# A minibinder against an Activator of Hsp90 ATPase homologue 1/2-like domain

The surface covered by this binder was a largely hydrophobic patch, formed by helix and strand residues and bordered by charged side chains and exposed backbone. It belonged to the Activator of Hsp90 ATPase homologue 1/2-like C-terminal domain-containing protein from Cytobacillus solani. All structures here were computed models, and all binding outcomes were predicted from them, not measured.

Target sequence: MPVIKHQTYIKSKPAKVFHTLTTADGWNAWFTDRTTIAWNKDETGEIRLRWTVNGDKVIEDAGKIVEAISYESFIFQWCPGESQTTVKFNLHPFKEGTIVILEENGYLNSIKESMHVLAVLLAGEKL

Starting binder, 74 residues: EEEEEEEELIEKLRKLLERFKELKKEGDREGMRKLSPAGMRLAFLVHLNNPDNAKVAKELLKEMWIEYREFSRQ

In the starting model, the binder's second helix lay against the target's I10, V17, L21, W30 and F31. Its third helix ran from the target's W30 and D33 across W51 and W78 to D61. Each mutant was compared with the parent sequence, meaning the best design at that point.

## F to E at position 44

Replacing F with E at position 44 was predicted to destabilize the complex severely. The binder's F44 had sat among the target's I10, T20, L21 and W30, whereas the mutant could not be placed reliably on the target. Burying a carboxylate among mostly nonpolar groups probably cost too much. The parent sequence was kept.

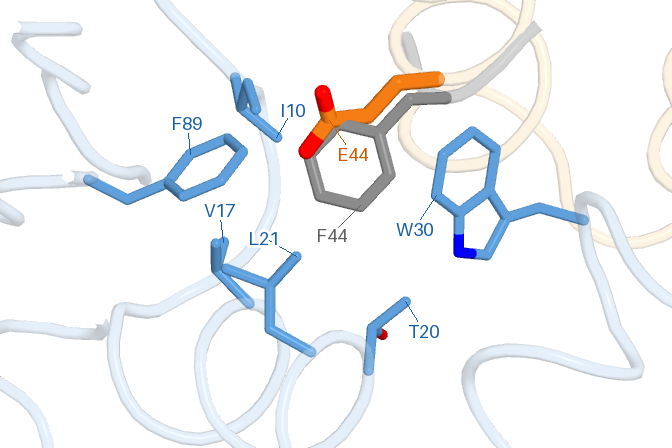
F to E at position 44, overlaid on the earlier pose near target I10, T20, L21 and W30, with the old side chain gray, the new one orange and target residues blue. In every panel, a dashed line is a polar contact in that particular model; the discussion ignores those that don't recur across predictions.

## M to S at position 40

With S in place of M at position 40, the modelled interaction got weaker. Methionine had reached the target's F31 and W78, but serine only grazed W30 and F31. The pose moved, and the binder's L48 lost a backbone hydrogen bond to target S12. A short polar side chain seemed a poor filler for this aromatic site, and M40 stayed.

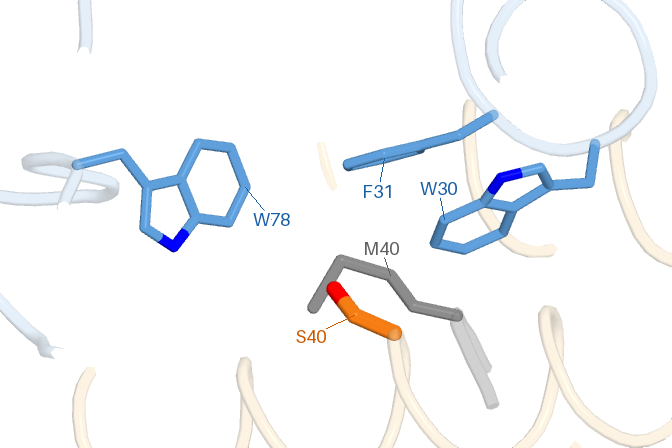
M to S at position 40, with target W30, F31 and W78.

## E to P at position 30

The predicted effect of E to P at position 30 was neutral. Neither residue held a lasting contact with the target. In a shifted pose, the binder's R29 paired with target E82 and its R41 met target H6, without net benefit. The replacement was not kept.

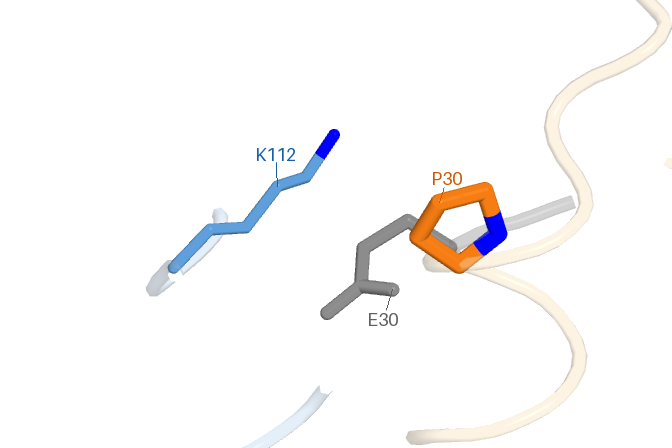
E to P at position 30 near target K112, with the old binder overlaid on the new pose.

## K to R at position 12

Changing K to R at position 12 left the binder about as likely to bind, by the model. In the first helix, lysine had brushed the target's E125, while arginine rested against K126. This exchange preserved the charge and apparently traded one peripheral contact for another, so the parent sequence stood.

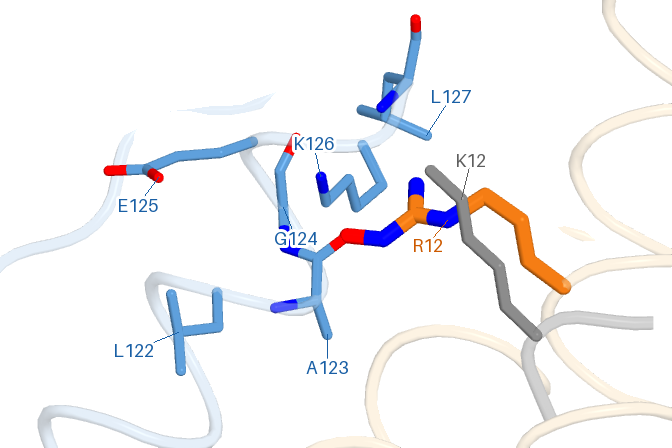
K to R at position 12, beside target residues L122 to L127.

## K to R at position 58

K to R at position 58 made little difference to the modelled interaction. The binder's lysine had lain against target W30 and donated hydrogen bonds to the backbone of N28 and T32. Arginine preserved all of this and added a salt bridge to target D33 as the pose adjusted. Either long, positive side chain appeared to serve, and K58 remained.

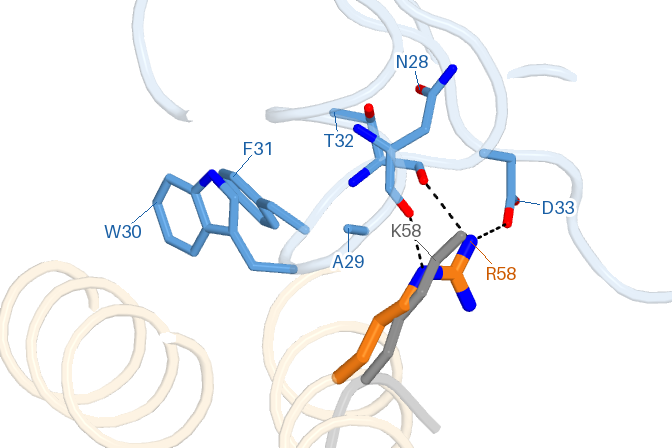
K to R at position 58, with target N28, W30, T32 and D33.

## K to L at position 58

Putting L in place of K at position 58 made the binder far less likely to bind, by the model. No dependable pose emerged. Leucine has neither the charge nor the side-chain donors of lysine and arginine, so it presumably left the backbone carbonyls of target N28 and T32 without a partner. It was discarded.

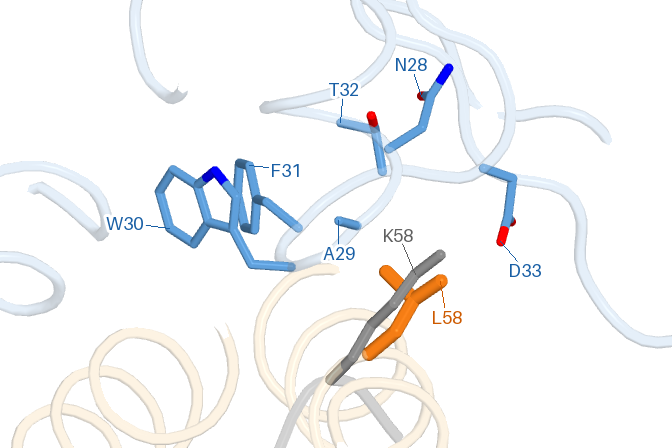
K to L at position 58, with target residues N28 to D33.

## E to W at position 4

E to W at position 4 was predicted to leave the stability of the complex about unchanged. Glutamate had made no consistent contact, and the large indole only skimmed the target's T8 and Y9. The backbone hydrogen bond from binder L48 to target S12 also disappeared, suggesting that it was dispensable. The parent sequence was retained.

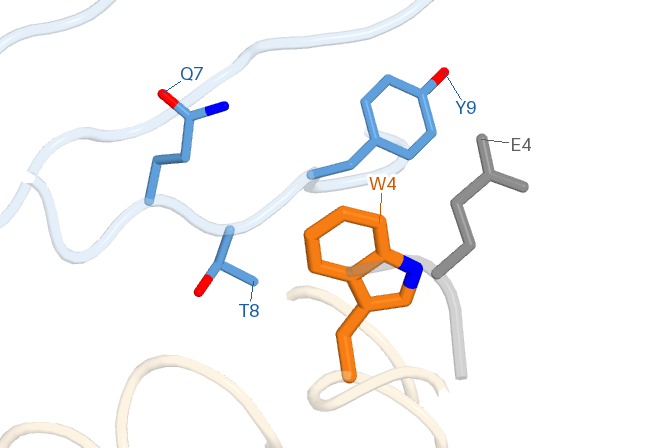
E to W at position 4 near target Q7, T8 and Y9, with the old binder overlaid on the new pose.

## E to Q at position 4

For E to Q at position 4, the predicted effect was negligible. Glutamine, like glutamate, found no steady partner. The pose changed and contacts appeared elsewhere, including a salt bridge from binder E2 to target K11, but they brought no advantage. This position seemed to lie outside the working interface, and E4 stayed.

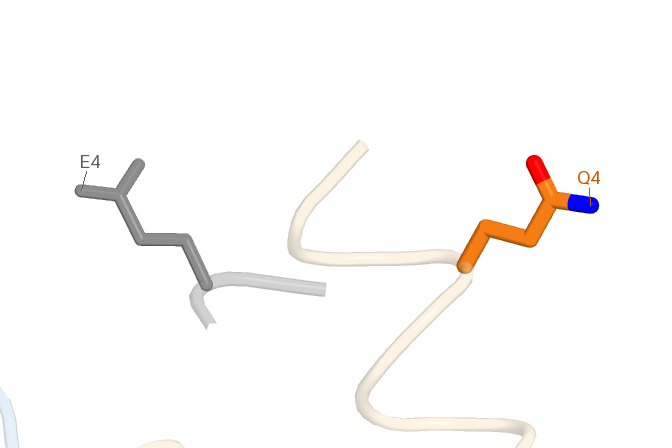
E to Q at position 4, with the old binder overlaid on the new pose and no target residue close enough to draw.

## R to Q at position 33

The modelled interaction held steady when R was changed to Q at position 33. The binder's arginine had formed a salt bridge with target E113, and glutamine made no persistent contact. That ion pair probably contributed little, as is common where water competes for the charges. The mutant was not carried forward.

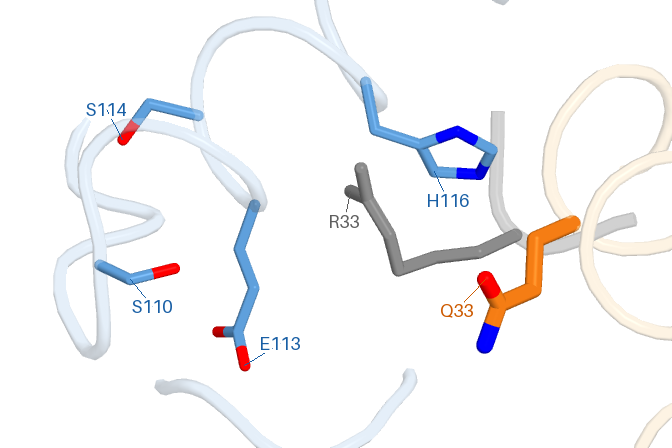
R to Q at position 33, with target S110, E113, S114 and H116.

## K to Y at position 58

The predicted effect of K to Y at position 58 was strongly negative. As with leucine, the model found no trustworthy placement. Tyrosine can donate a hydrogen bond, but its rigid, neutral ring was probably unable to reach the backbone of target N28 and T32 as lysine and arginine had. K58 was kept.

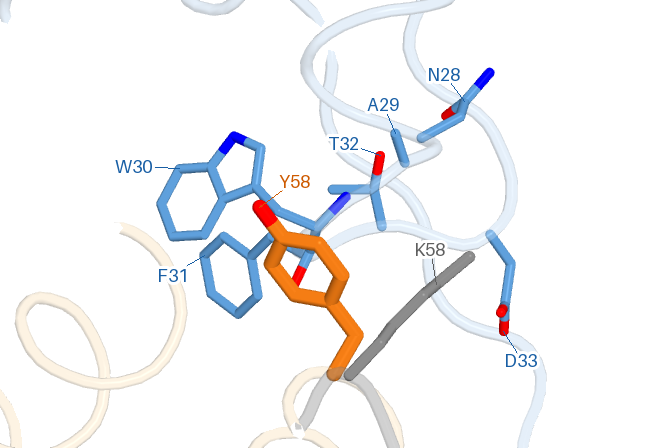
K to Y at position 58, overlaid on the earlier pose beside target residues N28 to D33.

## A to S at position 43

Replacing A with S at position 43 was predicted to stabilize the complex. Alanine had made only glancing contact with target W30, whereas serine formed a hydrogen bond to its backbone. Elsewhere, binder K62 met target W51, binder Y68 met target P80, and binder E70 paired with target K57. The hydroxyl plausibly satisfied a backbone group while adding little bulk. This mutant became the parent sequence.

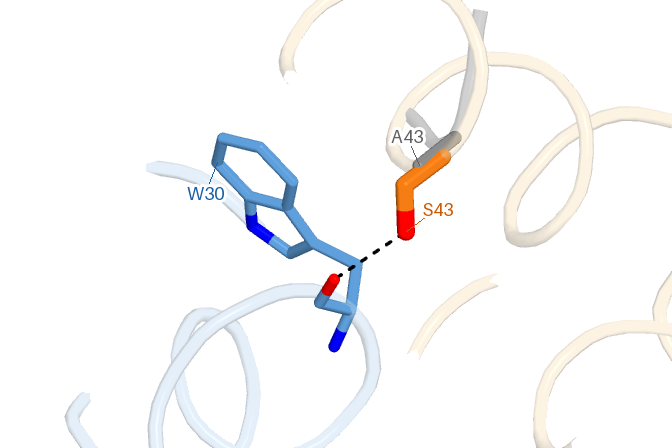
A to S at position 43, with target W30.

## W to Y at position 65

With Y replacing W at position 65, the binder was about equally likely to bind, by the model. Both rings nestled against the target's F31, W51, W78 and P80, and both hydrogen-bonded to target D61. Several surrounding contacts changed, including loss of the salt bridge from binder E70 to target K57. An aromatic ring bearing a donor appeared sufficient, and W65 stayed.

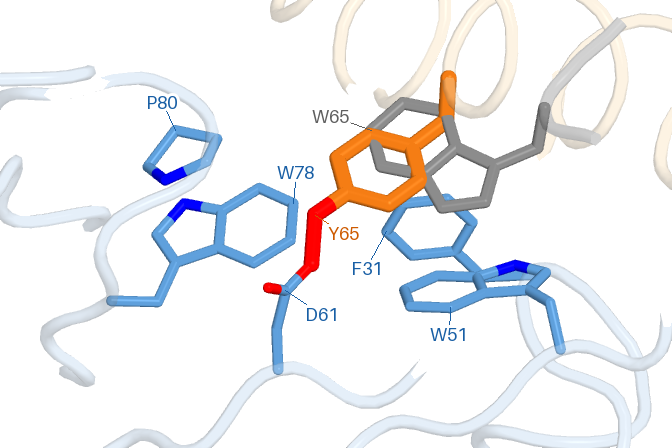
W to Y at position 65, with target F31, W51, D61, W78 and P80.

## L to A at position 48

L to A at position 48 was predicted to destabilize the complex. Leucine had contacted the target's I10 and V17 and made a backbone hydrogen bond to S12. Alanine kept only I10, and the pose shifted. The lost nonpolar contact was the likelier cause, since the same hydrogen bond had vanished without penalty in an earlier mutant. L48 was retained.

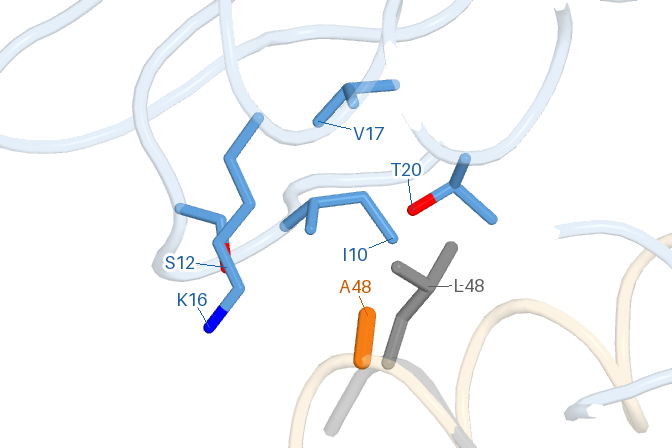
L to A at position 48, with target I10, S12, K16, V17 and T20.

## F to L at position 44

The modelled interaction got much stronger with F changed to L at position 44. Leucine kept the contacts with target I10, L21 and W30, gave up T20 and reached F89. The binder resettled, bringing its E30 against target L108 and its R33 against target P80 and S83, while its M40 left target W78.

Together with the glutamate result, this suggested a pocket that needed a nonpolar occupant but fitted a branched chain better than a flat ring. The contacts alone did not explain the size of the gain. L44 joined S43 in the parent sequence.

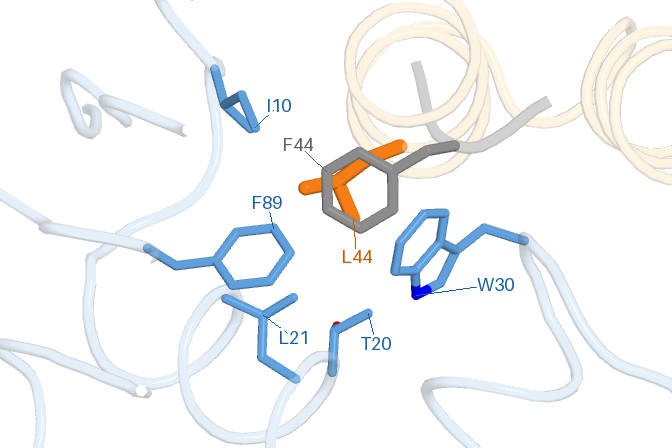
F to L at position 44, with target I10, T20, L21, W30 and F89.

## H to F at position 47

After H was replaced with F at position 47, the binder was much less likely to bind, by the model. Phenylalanine kept histidine's contacts with target A29 and W30 and added T20. However, the pose shifted, and binder R33 lost its hold on target P80 and S83. The larger, nonpolar ring may have pushed the helix out of place, although the local contacts showed no clear cause. H47 remained.

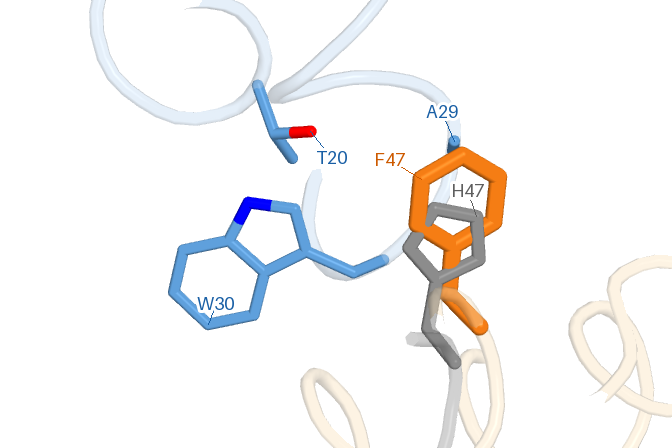
H to F at position 47, with target T20, A29 and W30.

## P to Y at position 37

P to Y at position 37 had a positive predicted effect. Proline had touched the target's H6, L102 and E104. Tyrosine lay against target I4 and E104 and hydrogen-bonded to W78. In the altered pose, binder R33 left target P80 and S83 for I4 and a salt bridge with E104, and binder L45 reached target T8.

The ring and hydroxyl seemed to suit this partly polar stretch of strands, and removing a proline may also have helped the binder's helix. The replacement was kept.

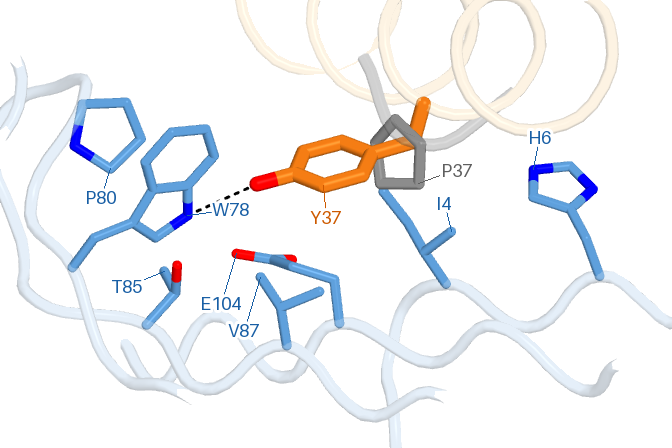
P to Y at position 37, with target I4, H6, W78 and E104.

## The resulting design

The best design combined A to S at position 43, F to L at position 44 and P to Y at position 37. Its interface was modelled with confidence, and it was predicted to be far more likely to bind than the starting binder.

Final sequence: EEEEEEEELIEKLRKLLERFKELKKEGDREGMRKLSYAGMRLSLLVHLNNPDNAKVAKELLKEMWIEYREFSRQ

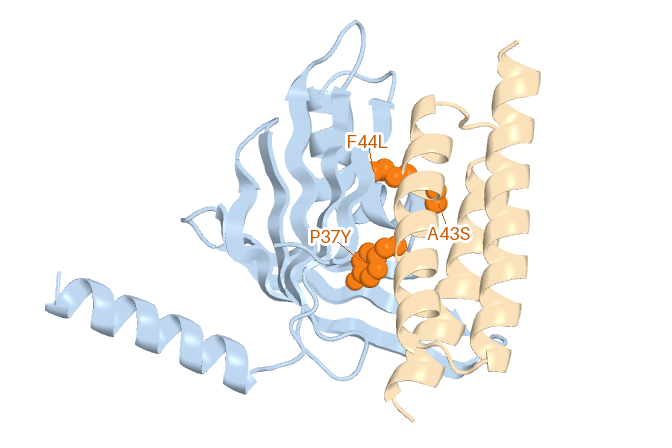
The whole final complex, with the target pale blue, the binder pale orange and the side chains that differ from the start as orange spheres.

## What this target wants from a binder

The predictions favored substantial nonpolar side chains at the center of the second helix. These were binder L44 against target I10, L21 and W30, binder L48 against target I10 and V17, and binder M40 beside target F31. On the third helix, either W or Y at position 65 suited the aromatic cluster of target F31, W51 and W78.

Around that core, the models favored well-placed hydrogen-bonding groups: S at position 43 for the backbone of target W30, Y at position 37 for target W78, and K or R at position 58 for the backbone of target N28 and T32. They also preferred H to F at position 47.

The replacements to avoid, by these predictions, were an acid at position 44, small residues at 40 and 48, phenylalanine at 47, and leucine or tyrosine at 58. Those tried at binder positions 4, 12, 30 and 33 made little difference, and an extra contact or salt bridge was not in itself a sign of stronger predicted binding.